# Side-chain recognition between a nanobody and a DUF2288 domain-containing protein

The target is a DUF2288 domain-containing protein from Thiopseudomonas alkaliphila.

Target sequence: MTQDVSTLYAQILGETAQISWQELEKFFAQGVLFSVDPALDLVAVAESIADDNKKQVSALMQQKKLYRLTDEEALNYQSNNQTLWAIVLSPWILVQNRSATPQ

Starting nanobody, numbered sequentially along the chain: DVQLVESGGGLVQAGGSLRLSCAASGFTVSASSMYWGRQAPGKGREWVSDIGNFLGPSYYASSVKGRFTISRDNAKNTLYLQMNNLKPEDTALYYCVKLRILRGKLEYVWGQGTQVTVSS

A model of the two together, with the target as the first chain:
Amino acid sequence: MTQDVSTLYAQILGETAQISWQELEKFFAQGVLFSVDPALDLVAVAESIADDNKKQVSALMQQKKLYRLTDEEALNYQSNNQTLWAIVLSPWILVQNRSATPQ
Amino acid sequence: DVQLVESGGGLVQAGGSLRLSCAASGFTVSASSMYWGRQAPGKGREWVSDIGNFLGPSYYASSVKGRFTISRDNAKNTLYLQMNNLKPEDTALYYCVKLRILRGKLEYVWGQGTQVTVSS
Repeated sequence: MTQDVSTLYAQILGETAQISWQELEKFFAQGVLFSVDPALDLVAVAESIADDNKKQVSALMQQKKLYRLTDEEALNYQSNNQTLWAIVLSPWILVQNRSATPQ
Repeated sequence: DVQLVESGGGLVQAGGSLRLSCAASGFTVSASSMYWGRQAPGKGREWVSDIGNFLGPSYYASSVKGRFTISRDNAKNTLYLQMNNLKPEDTALYYCVKLRILRGKLEYVWGQGTQVTVSS
């Protein structure tokens, strides 16, 4: 299969951005921050959500590759004012710490 | 290049219905955080409804819950607000709103709005 970047993927990629924990902290309190495993393509995960791919998203959650950001992660990011990659996608903000998996 | 164009407003009698549309360009509605808001004459902006997906429900302000329904059509890249049982207090300029990250900050992008006027 040719991996042409879809229009949806390209638009999500263009809206993917770095943001500091300081900007995200209030959303953690609201329970809307979700972590994406650093080995995964953040944009592809967001695309699966945007396409209503329930089977794929559910599988990622069962494998703990997509999960609500934990208290432990929040404390760590607060301590370092961690910069995270993020996509804003209602009702969630997806975040990924790429510092642990250099690319 | 991000544009939000609202339509479907107008004059309607109390008890009537309207369906507002927000045509989006420069981004994909299903891959975005989007909302309807309104501003009544002489008042501040009020959040009306947030669009959900299969992972979480849509949210509604208590003043409109049970009367308004937010939805989207991904093929048309359009967000909708179905407004039923309209009341004079629903009179307002209605906008669709998009949340994005720009230069490390969360930013709201607002459309021009569409006027809804509900006569008694």

Every structure and every effect on binding described here comes from a computational prediction, and none has been measured.

## 1. N53->Q + G104->F

When N53->Q + G104->F is introduced into the starting nanobody, the first baseline, predicted binding declines. In CDR2, Q53 keeps the hydrogen bond to the backbone of target S90, adds one to the backbone of V88 and rests against L89. In CDR3, where glycine only grazes the target, F104 lies against target Q18 and T83 and bonds through its backbone to S20.

However, the binder shifts, and CDR1 loses the contacts of T28 with target L8 and Q11 and of A31 with target I12. These losses may outweigh the new contacts. Neither replacement is kept.

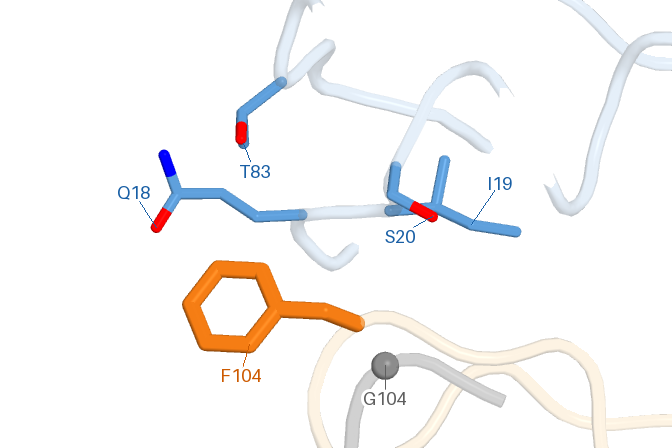
G104->F, with the old residue in gray, the new side chain in orange and target Q18, I19, S20 and T83 in blue. Only one of the repeated predictions is pictured each time, with dashes for its possible hydrogen bonds; some don't hold up in repeat predictions, and the text doesn't count them.

## 2. L55->F + I101->Y

The mutant L55->F + I101->Y is predicted to be strongly affinity-reducing. In the baseline, binder L55 touches target I49 and W92, while binder I101 sits on a nonpolar strand surface formed by target A17, I19, A86 and V88. Aromatic rings may be too bulky for one or both sites, but the mutant cannot be placed reliably on the target, so no contacts are available to test that idea. The baseline stands.

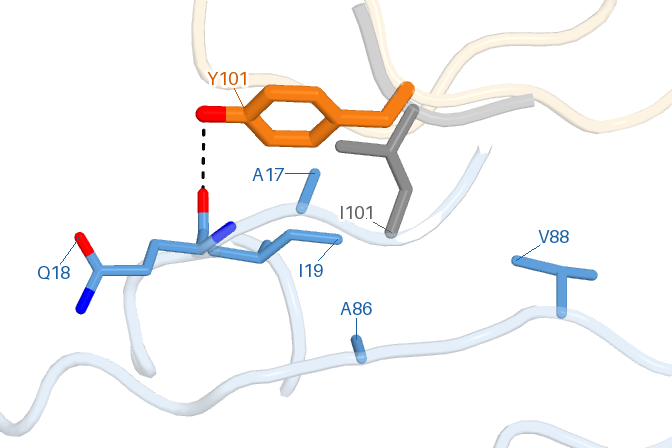
The site of I101->Y, with target A17, Q18, I19, A86 and V88.

## 3. K98->H + L99->E

Predicted binding under K98->H + L99->E is severely impaired. Binder K98 ordinarily forms a salt bridge with target E15, and binder L99 covers target V88. Histidine is shorter than lysine and mostly uncharged, while glutamate would bring a negative charge to a nonpolar patch. Either could be costly, although the modelled complex is too uncertain to show what happens. Both are discarded.

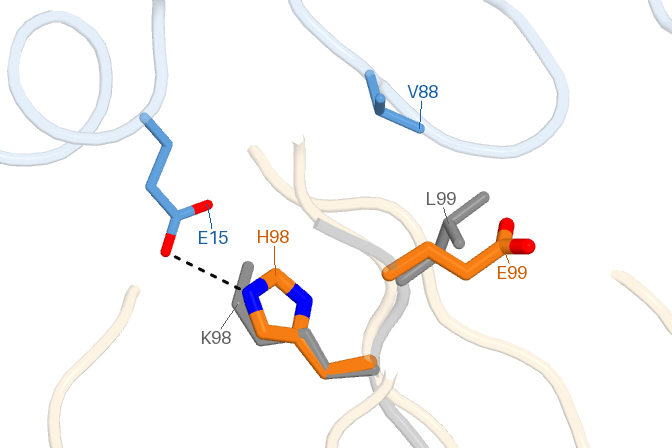
The sites of K98->H + L99->E, with target E15 and V88.

## 4. S30->L

Computed affinity following S30->L turns out lower. Binder S30 touches target A50 and hydrogen-bonds to its backbone. Leucine keeps the touch and reaches target L8, but its side chain cannot make the bond. Nearby, binder T28 trades its hydrogen bond to target Q11 for simple packing. The added nonpolar contact apparently fails to repay these polar losses, and serine stays.

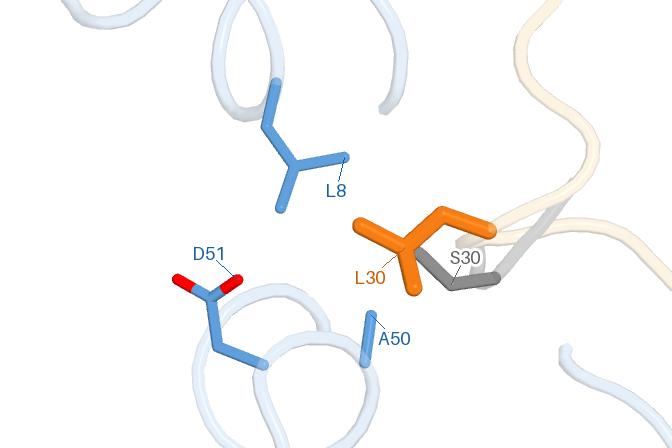
S30->L beside target L8, A50 and D51.

## 5. F54->V

When F54->V is made in the baseline, predicted binding holds about steady. Valine meets the same target residues as phenylalanine: I49, D52, K54 and V57. Elsewhere, the backbone of binder M34 gains a hydrogen bond to target S90, and binder N53 reaches target I49. A smaller hydrophobic group seems sufficient at position 54, but it brings no clear advantage and is not adopted.

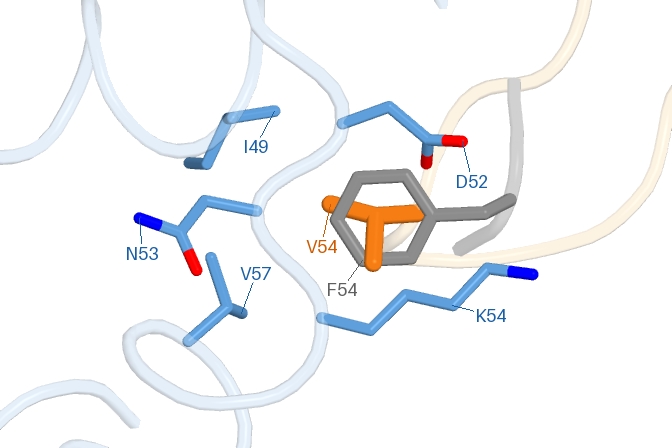
F54->V among target I49, D52, N53, K54 and V57.

## 6. S32->Y + L55->M

The prediction classes S32->Y + L55->M as roughly affinity-neutral. Binder S32 only skims the target, whereas Y32 leans on target A50 and L89 and forms a backbone-to-backbone hydrogen bond with S90. Binder M55 retains leucine's contact with target W92 but loses I49.

The binder also moves, so that its D50 bonds to target S90 while its T28 and A31 let go of target L8, Q11 and I12. Gains and losses plausibly cancel, and the baseline is unchanged.

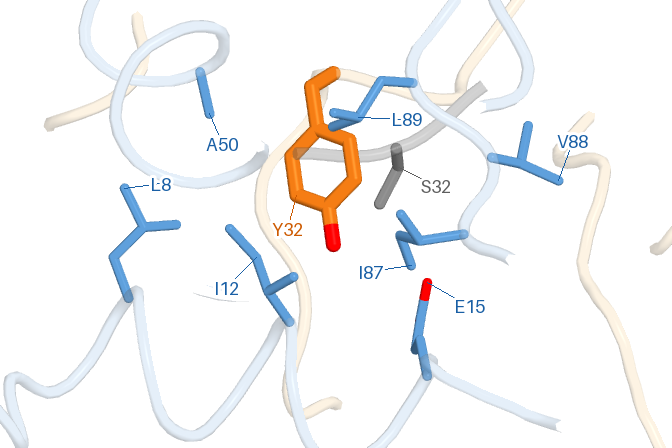
S32->Y with surrounding target residues, including L8, I12, A50, V88 and L89.

## 7. T28->L + G56->A

Modelled binding under T28->L + G56->A is greatly improved. Binder L28 gives up threonine's hydrogen bond to target Q11 and lies against both L8 and Q11 on a target helix. Binder A56 sets a methyl group against target P91 and W92, where glycine hardly reaches P91.

Other contacts adjust: binder N53 meets target P91, binder L99 meets target F27, and the backbone of binder L106 bonds to target E23, while binder L55 leaves target I49. Better nonpolar packing is a likely explanation, but the credit cannot be divided between the replacements. Both enter the new baseline.

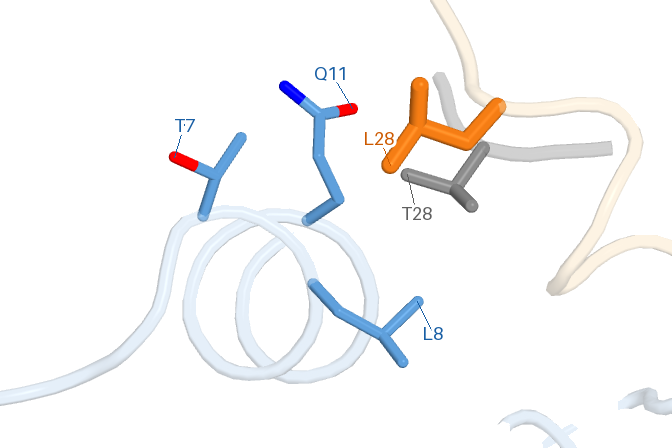
T28->L beside target T7, L8 and Q11.

## 8. L28->T + L55->G

Predicted affinity following L28->T + L55->G turns out far lower. The restored threonine touches target L8 but no longer engages Q11. Glycine at binder position 55 forfeits leucine's packing against target V57 and W92 and has no lasting contact of its own. Binder N53 also parts from target P91, and binder F54 from target I49. Stripping hydrophobic surface from both loops probably causes the drop, in unknown proportions. The baseline keeps both leucines.

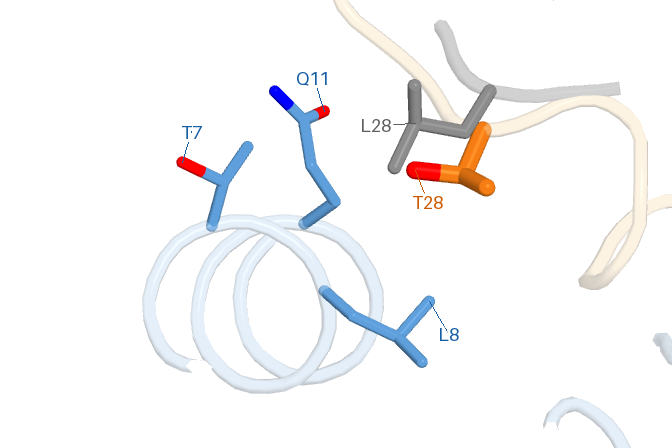
L28->T beside target T7, L8 and Q11.

## 9. F54->H

When F54->H is introduced, binding is predicted to decline. Histidine still touches target I49, D52 and K54, and it adds hydrogen bonds to D52 and the backbone of I49. It loses phenylalanine's contact with target V57. Since valine is tolerated in step 5, the difficulty is more likely polarity than size: a polar ring must shed water to bind, and new hydrogen bonds need not cover that cost. F54 is retained.

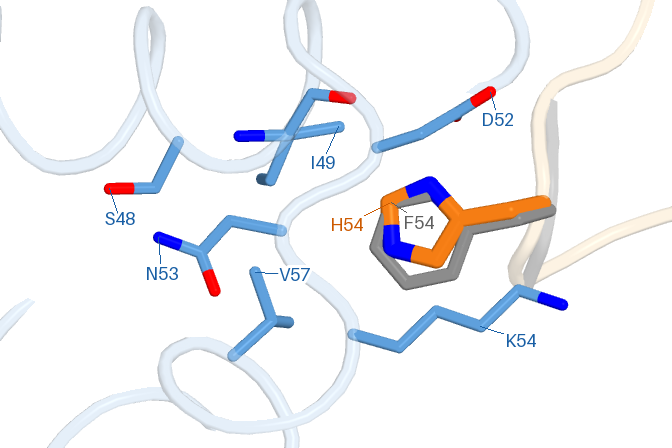
F54->H among target S48, I49, D52, N53, K54 and V57.

## 10. K105->R

The mutant K105->R is computed to be essentially affinity-neutral. Binder K105 lies against target E23, and arginine adds a salt bridge to that contact. Both side chains offer a positive charge on a long, flexible arm, which may make them nearly interchangeable here. Lysine remains in the baseline.

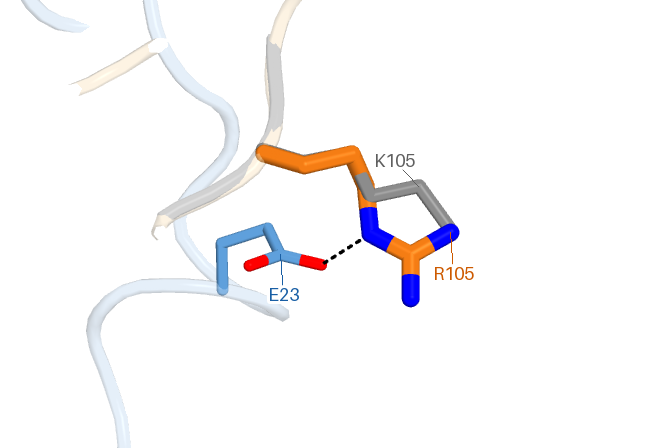
K105->R next to target E23.

## 11. A56->V

Predicted binding under A56->V is largely preserved. Valine rests on target P91 and W92 just as alanine does, and binder S33 gains a hydrogen bond to the backbone of target S90. The site appears to have room for a branched side chain without rewarding it, so alanine stays.

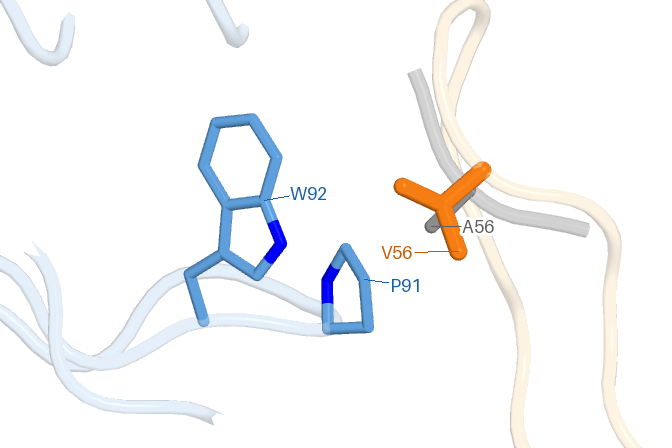
A56->V against target P91 and W92.

## 12. S33->I

Modelled affinity following S33->I turns out much lower. Binder S33 sits against target S90, and isoleucine touches both S90 and V88, so the contacts alone do not explain the loss. One possibility is that a bulky, branched group fits poorly this close to the target. Isoleucine also lacks the hydroxyl that bonds to target S90 in several other variants. The replacement is dropped.

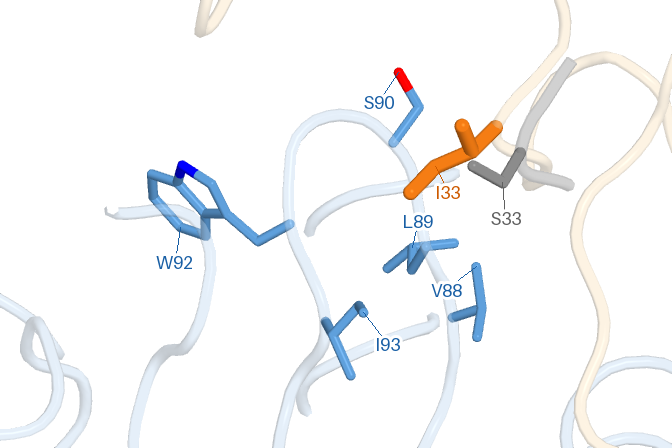
S33->I with target V88, L89, S90, W92 and I93.

## 13. N53->Q

When N53->Q is introduced into the baseline on its own, predicted binding declines sharply. Like asparagine, binder Q53 bonds to the backbone of target S90 and touches P91, leaving no visible cause among the contacts. The extra methylene may make the same bond harder to form without strain. This replacement could also contribute to the decline in step 1, although the baseline there differs. Asparagine is kept.

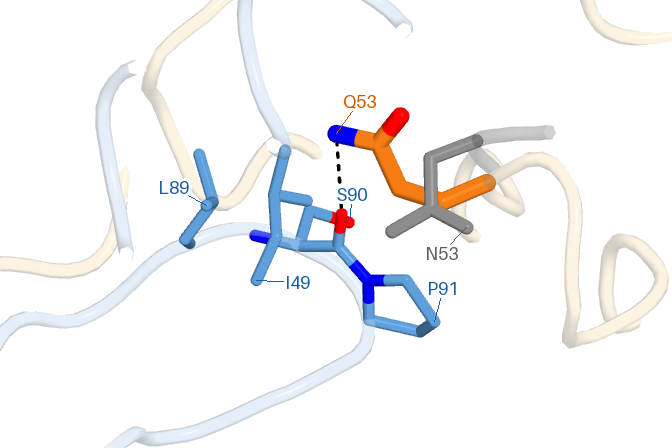
Binder N53->Q with target I49, L89, S90 and P91.

## 14. S30->Q

The prediction classes S30->Q as affinity-enhancing. In the current baseline, binder S30 makes only glancing contact with target L8, A50 and L89. Glutamine settles against L8 and A50, and it hydrogen-bonds to target D51 and the backbone of A50.

Leucine reaches the same nonpolar partners in step 4, on the earlier baseline, yet lowers predicted affinity. The comparison suggests that extra length helps here when it ends in a polar group. Q30 is carried into the baseline.

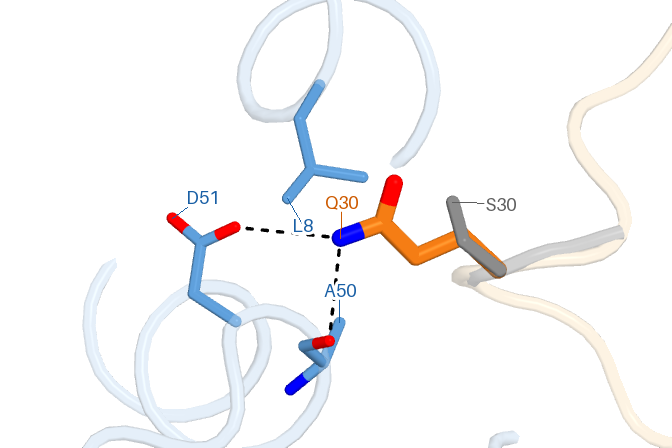
S30->Q beside target L8, A50 and D51.

## 15. A31->L

Computed binding under A31->L is badly impaired. Leucine keeps alanine's contact with target I12 and extends to L8, but its CDR1 neighbors give way. Binder L28 loses target L8, binder Q30 no longer packs against target A50, and binder S32 loses its backbone-to-backbone bond with target S90. The larger side chain seems to crowd a loop that already fits closely, and the baseline keeps alanine.

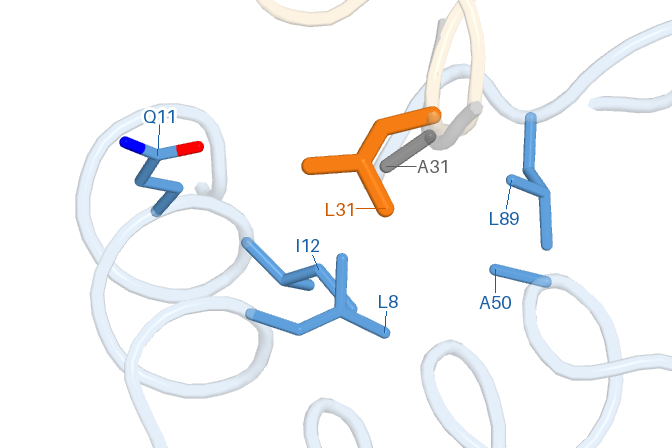
A31->L among target L8, Q11, I12, A50 and L89.

## 16. F54->I + R100->M

Predicted affinity following F54->I + R100->M turns out about unchanged. Isoleucine holds on to target D52, K54 and V57 but lacks phenylalanine's contacts with target I49 and N53. Binder position 100 has no persistent contact with the target as either arginine or methionine, so it may matter little. Neither replacement is carried forward.

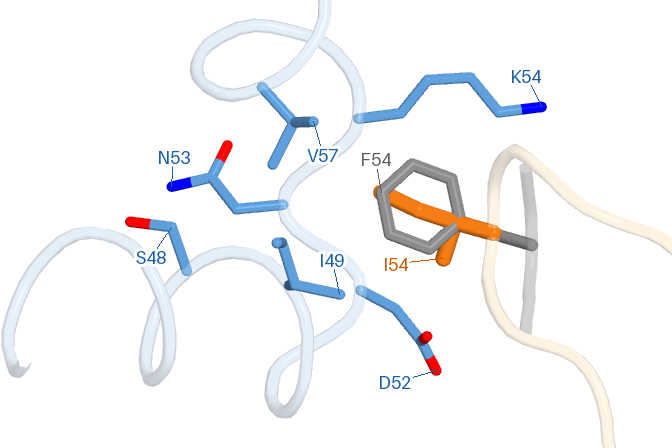
F54->I, from the paired replacement, with target S48, I49, D52, N53, K54 and V57.

## 17. F54->I

When F54->I alone is introduced, predicted binding again holds about steady. Of phenylalanine's partners, isoleucine now keeps only target D52 and K54, and binder S33 loses contact with target V88. Tolerance of this smaller footprint supports the view that nonpolar character matters more than exact shape at position 54. It also implies that R100->M has little effect in step 16. The baseline remains as it is.

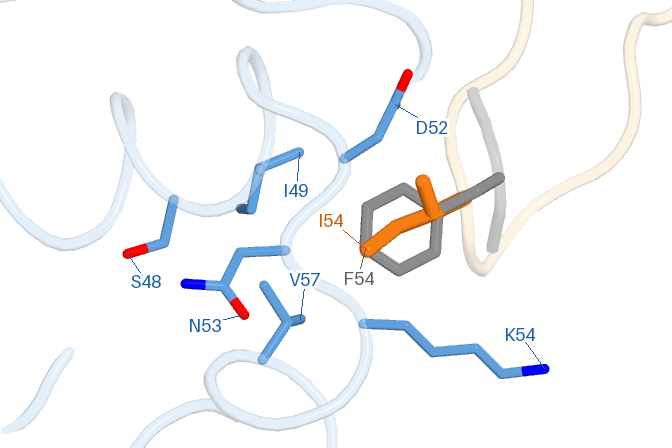
F54->I alone, with target S48, I49, D52, N53, K54 and V57.

## The resulting design

The best design is the baseline established in step 14, which carries T28->L + S30->Q + G56->A. Its interface is modelled with confidence, and it is predicted to bind far better than the starting nanobody.

Final sequence: DVQLVESGGGLVQAGGSLRLSCAASGFLVQASSMYWGRQAPGKGREWVSDIGNFLAPSYYASSVKGRFTISRDNAKNTLYLQMNNLKPEDTALYYCVKLRILRGKLEYVWGQGTQVTVSS

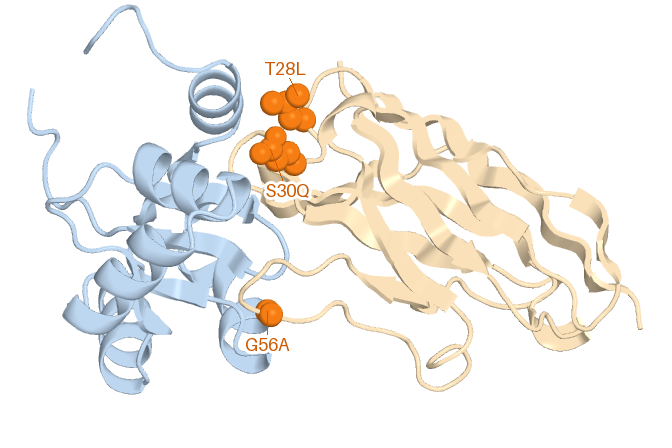
The whole final complex, with the target in pale blue, the binder in pale orange and the side chains that differ from the start as orange spheres.

## What the target asks of a binder

In CDR1, the predictions favor leucine at position 28 against target L8 and Q11, a gain seen together with A56. Position 30 does best with a long polar side chain that can bond to target A50 and D51. Small residues are favored at 31 and 33, with alanine facing target I12 and serine facing target S90.

In CDR2, the predictions favor asparagine at 53, bonded to the backbone of target S90, followed by a nonpolar stretch. Phenylalanine, valine or isoleucine serves at 54, leucine at 55 covers target V57 and W92, and alanine or valine at 56 meets target P91.

In CDR3, the favored design pairs K98 with target E15 and a positive residue at 105 with target E23. Binder L99, I101 and L106 cover the hydrophobic surface around target I19, F27 and V88. The case for keeping K98, L99 and I101 rests on their contacts and on paired replacements, and L106 is never varied.

The predictions disfavor bulk at binder positions 31 and 33, a longer amide at 53, leucine at 30 and histidine at 54. Paired replacements also warn against glycine at 55, aromatic rings at 55 and 101 together, and histidine at 98 with glutamate at 99. An added contact is by itself a poor guide to predicted affinity, especially when it displaces the contacts of neighboring residues.